Biochemist: The target is a thymidine kinase from Actinomycetota, and the binder is a 64-residue miniprotein.

Target sequence: MAELVFHTGPMDSGKSTLALQMDHAQSAHDRQGVRYAMHDRSGGARITSRIGLSVEAVEVTDSLDLYQDIVSRLSRGGRIDYLICDEAQFYRTKQIDQLARVVDDLDIDVYCFGILADFRTELFPGSKRLVELADRVVEPPVSPLCWCGRPATHNARIVDGKLVREGDQVGVGDIGGGSEIHYEVLCRRHHRQGITGEISRATLSEQTLPFDGSRS

Starting binder: RKMSDEELIIEFIEFLAENGEPLDSRLFYLINKNGKLSAKEILEKFKEKYPERYKEFEEYLKKK

In silico complex, binder last:
């Protein structure tokens, strides 16, 4: 019996690499798959790992009906045993519902990959629906680490060296022009405290400095 | 509104599943003769394989 499986972890947990590894393993066992992805700046949808492996995928637009797309592919003579769905946190709630129907109505395995919560520690709508519907929710076997050495569980958006908890999910100039924005993975404790790797290194240096005898 | 043959295929697959007889994608592949059938011909194969369900489906569509 087919399953809906959600592979989820923070950024840098190797989810797209796992997606490509699963696609390869399935295809090596004489199974046929369809790959879906959303965000591609090169003009076509692709699943790309951190190490640069990249394969073509079907673009998931907001208007794509995944159930209808699969039936259409079957109607054109496609054999479909499984789906790989990358960046599934960004799929619409109804698109996740359509994937569950593909599993149930057509006995096709669906493997979804995505992050769980945004930098505000709130679920993405697609991830929320996947947690509600998936037969299994699976974490990668090796987690990225917080700077403190504990497993990283949360994504932090850092603007001008400081962790922020509000702002648009995507967007240049959330804070105004010229702001430096980057992301870091943290454990929950350090995400709540706003202590990033850079801040920790600065604090440690102060702790090791010689005692200043001019104190008031 | 009049549904296209492609739309009817989708609706019938959903109808089968809702009535406890989901269409395994491997059976769809075999029915479709490696993609040689038109949508109309696929529907005729569904009528042949699921004659009673297809009659029920047609009645269901009249009520919509």
């Amino acid at each position: 019996m087919a399953e809906l499986v959600f592979h989820t972890g923070p950024m840098d947990s190797g989810k797209s690499t796992l997606a490509l590894q699963m696609d390869h393993a399935q295809s090596a066992h004489d199974r046929q798959g369809v790959r879906y992805a959303m965000h591609d700046r090169s003009g076509g949808a692709r699943i790309t790992s951190r190490i640069g492996l990249s394969v073509e995928a079907v673009e998931v637009t907001d208007s794509l009906d995944l159930y209808q797309d699969i039936v259409s592919r079957l109607s054109r003579g496609g054999r479909i045993d499984y789906l790989i769905c990358d960046e599934a946190q960004f799929y619409r709630t109804k698109q996740i519902d359509q994937l569950a129907r593909v599993v149930d109505d057509l006995d096709i395995d669906v493997y979804c990959f995505g992050i769980l919560a945004d930098f505000r520690t709130e679920l993405f709508p697609g991830s929320k629906r996947l947690v509600e519907l998936a037969d299994r929710v699976v974490e990668p076997p090796v987690s990225p680490l917080c700077w403190c050495g504990r497993p990283a569980t949360h994504n932090a958006r850092i603007v001008d060296g400081k962790l922020v908890r509000e702002g648009d999910q995507v967007g240049v100039g959330d804070i105004g022009g010229g702001s430096e924005i980057h992301y870091e993975v943290l454990c929950r404790r350090h995400h709540r405290q706003g202590i990033t790797g850079e801040i920790s290194r600065a604090t440690l240096s102060e702790q090791t400095l010689p005692f200043d005898g001019s104190r008031s | 509104r009049k549904m296209s043959d492609e739309e009817l295929i989708i609706e019938f697959i959903e109808f089968l599943a809702e009535n406890g007889e989901p269409l395994d994608s491997r059976l769809f592949y075999l029915i479709n003769k490696n993609g040689k059938l038109s949508a109309k011909e696929i529907l005729e194969k569904f009528k042949e394989k699921y004659p009673e369900r297809y009659k029920e489906f047609e009645e269901y569509l009249k009520k919509k």

What is the site like?

Structural biologist: It combines the target's helical Y67, Q68, V71, L74, S75, R101, D105 and L106 with loop residues G77 to I80, D107 and I108. Every structure and outcome here is computed, not measured.

Biochemist: What does the first round's swap, F28H, do?

Structural biologist: It is strongly disfavored by the calculation. The binder's F28, in helix 2, lies against the target's L74 and S75. With histidine no reliable complex emerges, suggesting that a smaller, polar ring suits this patch poorly.

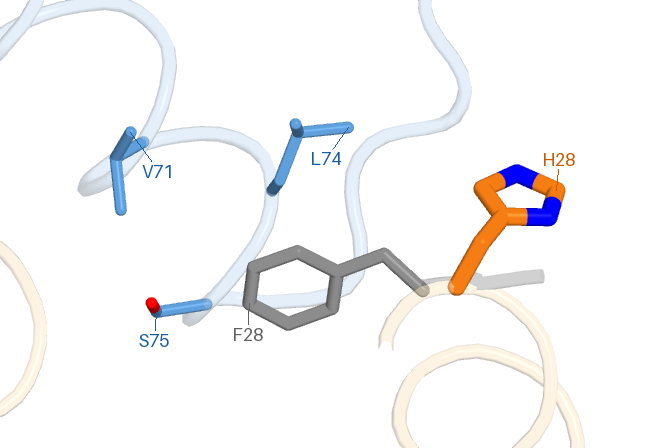
F28H laid onto the earlier pose near V71, L74 and S75, with old side chains gray, new ones orange and target residues blue. Each close-up shows one of several predicted models, with close polar atoms joined by dashes; the description keeps to bonds found in a majority of the models.

Biochemist: And E14N+D24N+S25D?

Structural biologist: Predicted to be highly deleterious, with no dependable placement. In the reference, our best design so far, E14 forms a salt bridge with target R101, and D24 sits near target D107. S25 nestles among the target's L74, L106 and I108, probably an awkward place for a charge, though no swap is isolated.

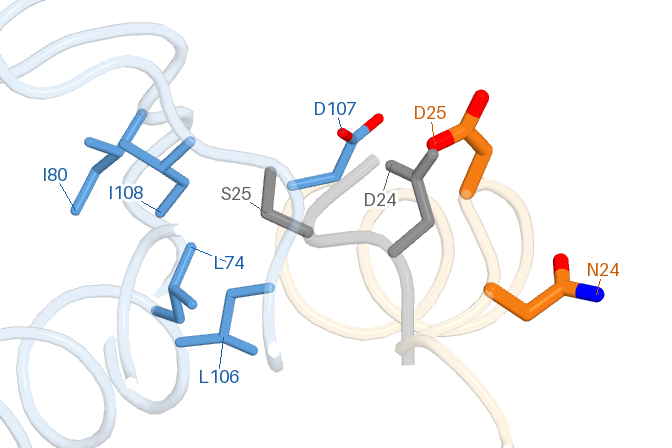
S25D and D24N on the earlier pose, beside L74, L106, D107 and I108.

Biochemist: What about I13L+E14N+I42Q?

Structural biologist: The calculation heavily disfavors it, and the docking becomes uncertain. The binder's I13, in helix 1, meets target V71, while I42, in helix 3, meets S75. Reshaping one, making the other polar or removing E14's charge could each contribute.

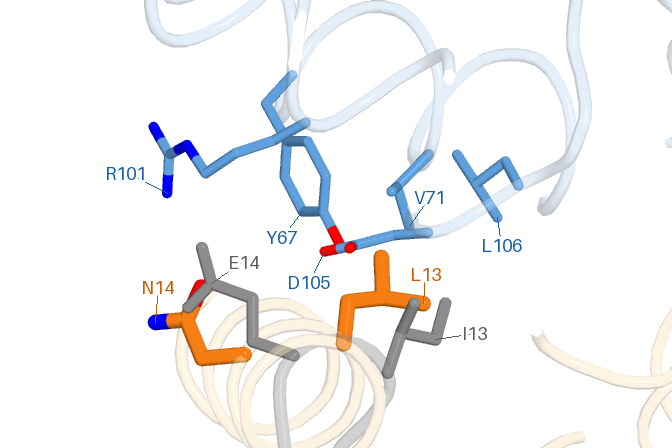
E14N and I13L on the earlier pose, near Y67, V71 and R101.

Biochemist: How does M3L fare?

Structural biologist: It is predicted to be very deleterious. No trustworthy pose remains, yet the binder's M3 is a loop residue with no lasting hold on the target, so the contacts don't explain this.

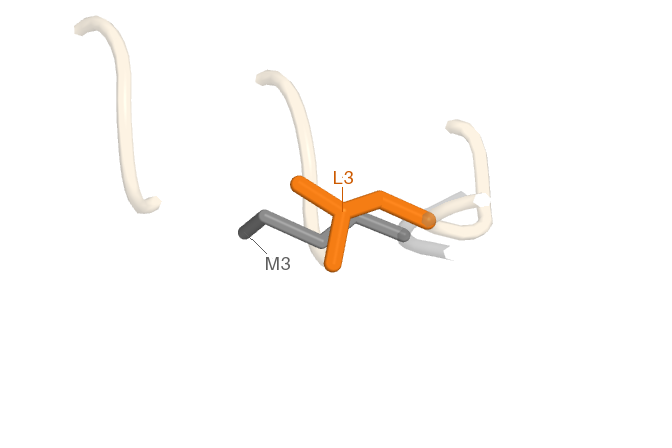
M3L on the earlier pose, with no target residue close enough to draw.

Biochemist: And S25V+G35Y+I42V?

Structural biologist: Strongly disfavored, without a convincing complex. Branched valine might crowd the binder's position 25, tyrosine adds bulk where G35 skims the target's R76 and G77, and I42V shortens the side chain facing S75. Their effects can't be separated.

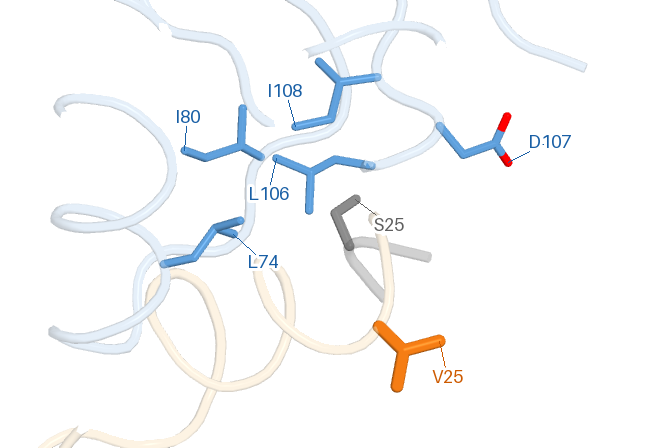
S25V on the earlier pose, among L74, I80, L106 and I108.

Biochemist: What happens with I10H+E14D+R26M?

Structural biologist: The prediction is sharply deleterious, and the binder's placement is unresolved. Its I10, in helix 1, covers the target's Y67, Q68 and V71. Polar histidine there, or a shorter acid at 14, may outweigh any relief from removing R26's positive charge near target R79.

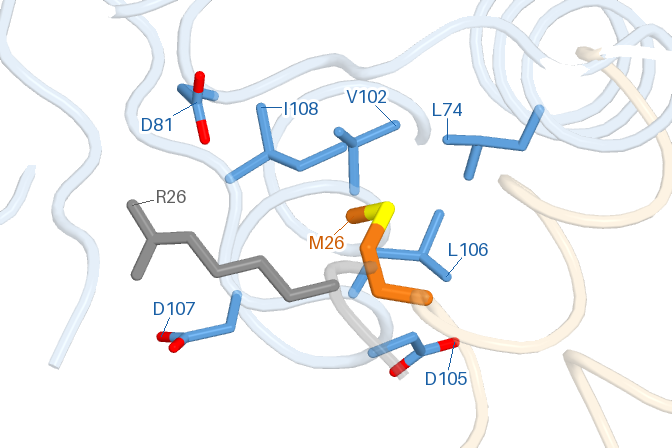
R26M on the earlier pose, with target residues including D81 and D107.

Biochemist: What about D24S?

Structural biologist: It is favored by the calculation and becomes the reference. The binder's loop aspartate lies near the like-charged D107, whereas serine just brushes target residues 105 to 107. Easing that repulsion plausibly outweighs two losses: binder L23's backbone hydrogen bond to D105, and binder Y29's contact with G77.

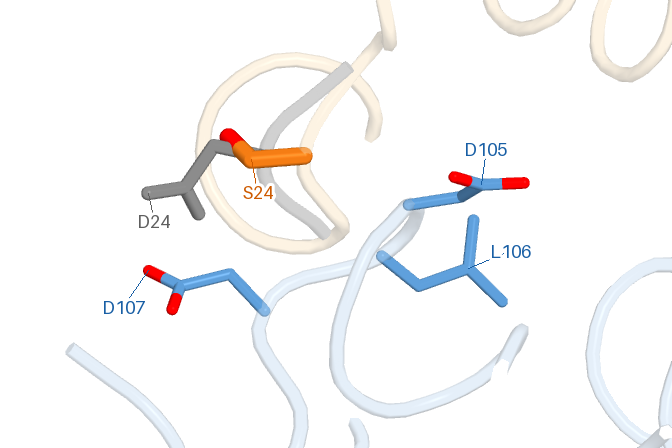
D24S beside D105, L106 and D107.

Biochemist: And E14K+L30D+K64R?

Structural biologist: Predicted to be beneficial, so all three carry forward. K14 keeps the contact with target Y67 but gives up the salt bridge to R101, which the binder's E18, a helical turn along, takes over. Y29 also regains G77. Binder positions 30 and 64 make no consistent target contact, but no single swap can be credited.

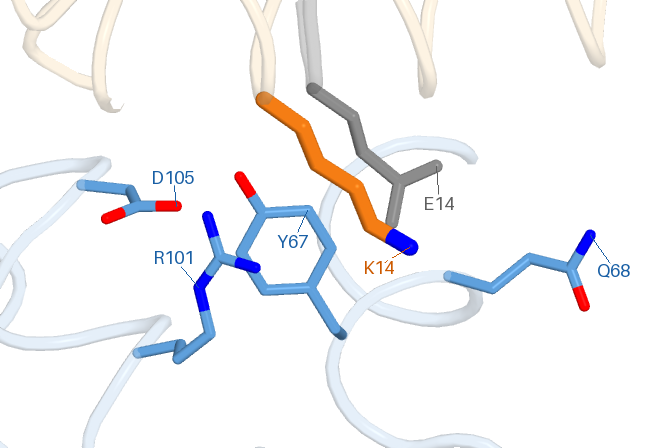
E14K near Y67, Q68, R101 and D105.

Biochemist: How about I10E+S25W+R26Y?

Structural biologist: The calculation strongly disfavors that combination and finds no reliable arrangement. Glutamate brings charge to the target's Y67 and V71, and tryptophan may overfill the space by L74 and I108. The binder's R26 only grazes target D81 in the reference.

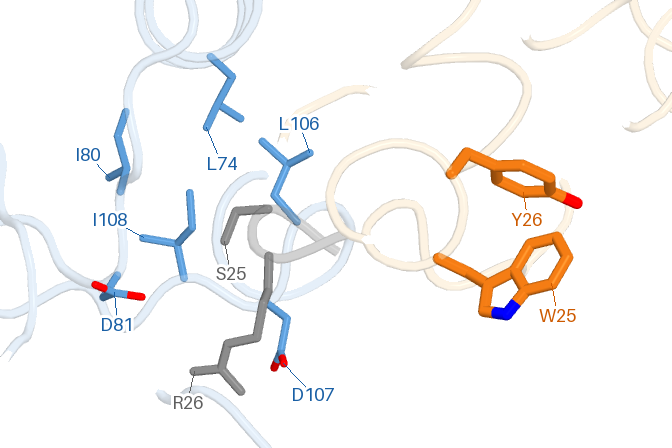
S25W and R26Y on the earlier pose, near L74, D81 and I108.

Biochemist: And I10E+S25H+F28Y?

Structural biologist: Also predicted to be severely deleterious, with the pose in doubt. Besides the charge at binder position 10, a ring replaces the serine that hydrogen-bonds to target I80's backbone, and F28 gains a hydroxyl near L74 and S75. Any of these could matter.

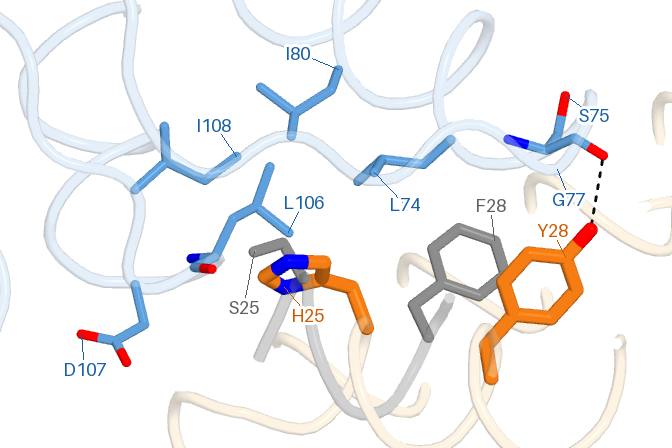
S25H and F28Y near L74, S75, I80 and L106.

Biochemist: What does I10K do?

Structural biologist: It is heavily disfavored. Lysine still reaches the target's Q68 and V71 and adds a hydrogen bond to S72, but loses Y67, while the binder's K14 now sits near the like-charged R101. I infer that a polar bond is a poor trade for nonpolar coverage here.

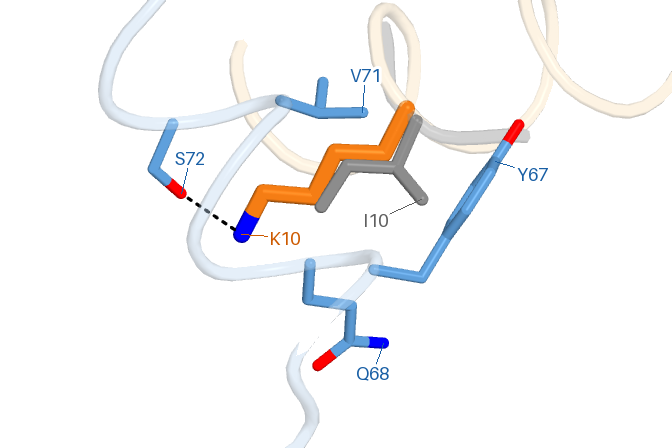
I10K with Y67, Q68, V71 and S72.

Biochemist: And I10V+E18D+S25A?

Structural biologist: This set is favored and becomes the reference. V10 retains the target's Y67, Q68 and V71, D18 keeps the R101 salt bridge, and K14 now rests against R101. A25 gives up the hydrogen bond to I80 but adds L106 to its nonpolar neighbors, keeping their backbone bond too. A methyl group may suit this hollow, though the credit is shared.

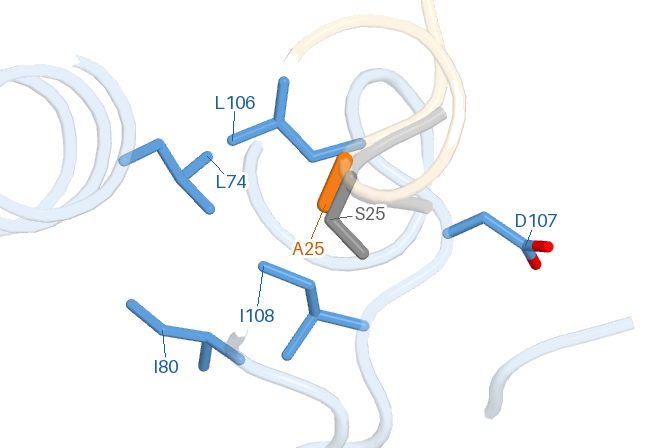
S25A among L74, I80, L106 and I108.

Biochemist: What about A25Y?

Structural biologist: Predicted to be strongly deleterious. Tyrosine reaches further, to the target's R79, I80, D81 and D107, and hydrogen-bonds to D81. But it no longer nestles against L106, and the binder's Y29 loses G77. The ring probably disturbs the seating of helix 2, despite its extra contacts.

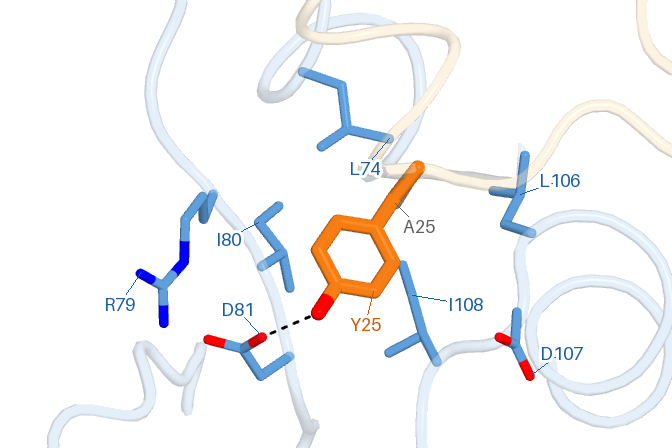
A25Y with L74, R79, D81, L106 and I108.

Biochemist: And S24D?

Structural biologist: The calculation disfavors it by a wide margin. The binder's acid returns beside target D107, and Y29 again loses G77. This mirrors D24S, supporting charge repulsion as the explanation.

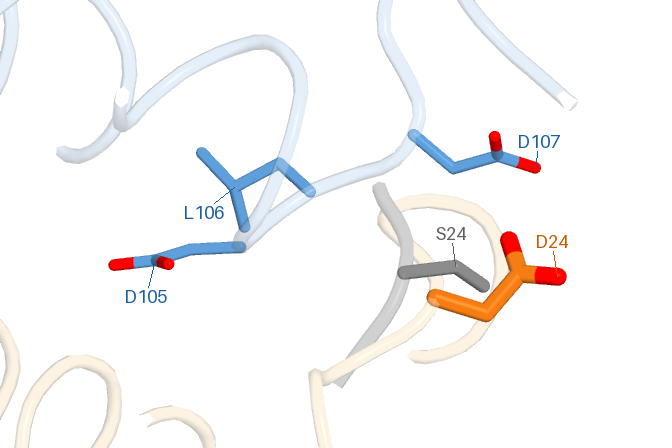
S24D beside D105, L106 and D107.

Biochemist: How does D18W+A25W+F28N fare?

Structural biologist: It is predicted to be highly deleterious, leaving no credible complex. It removes the acid paired with target R101, puts bulk into the hollow by L106, and takes the aromatic ring away from L74 and S75. Each is a plausible cause.

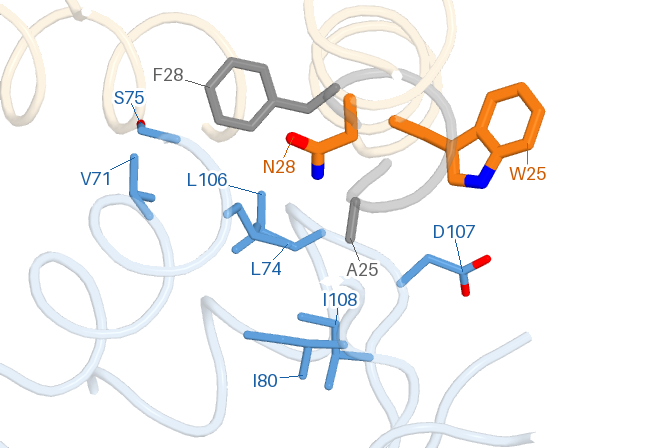
F28N and A25W on the earlier pose, near L74, S75, L106 and I108.

Biochemist: Which design comes out best?

Structural biologist: The one from round twelve, carrying I10V+E14K+E18D+D24S+S25A+L30D+K64R. The calculation favors it far above the start and is confident of its interface.

Final binder: RKMSDEELIVEFIKFLADNGEPLSARLFYDINKNGKLSAKEILEKFKEKYPERYKEFEEYLKKR

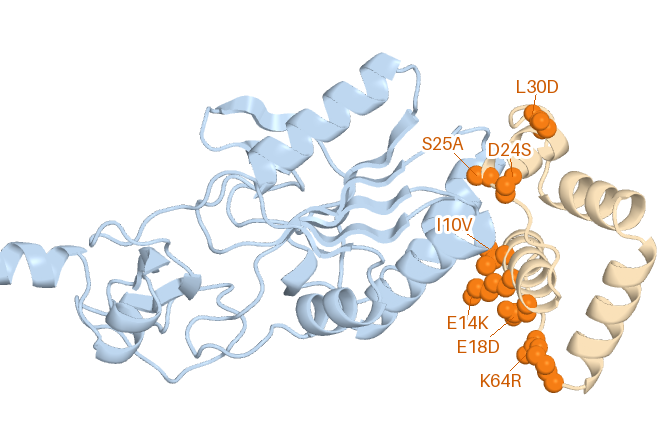
The final complex, with the target pale blue, the binder pale orange and changed side chains as orange spheres.

Biochemist: So what does this target want from a binder?

Structural biologist: The predictions favor a compact nonpolar side chain at binder position 10, joined by I13, over the target's Y67 and V71 patch. They favor an acid at 18 for R101, with K14 alongside, a small neutral residue at 24 near D107, and alanine at 25 among L74, L106 and I108.

Phenylalanine is preferred at 28, against L74 and S75. Binder A17 and P22 against D105, Y29 along G77 to R79, N32 bonded to L74's backbone and I42 against S75 complete the interface, though none is tested alone.

The predictions argue against charge at 10, an acid at 24, bulk at 25 and a polar replacement for F28, even where a swap brings a new hydrogen bond.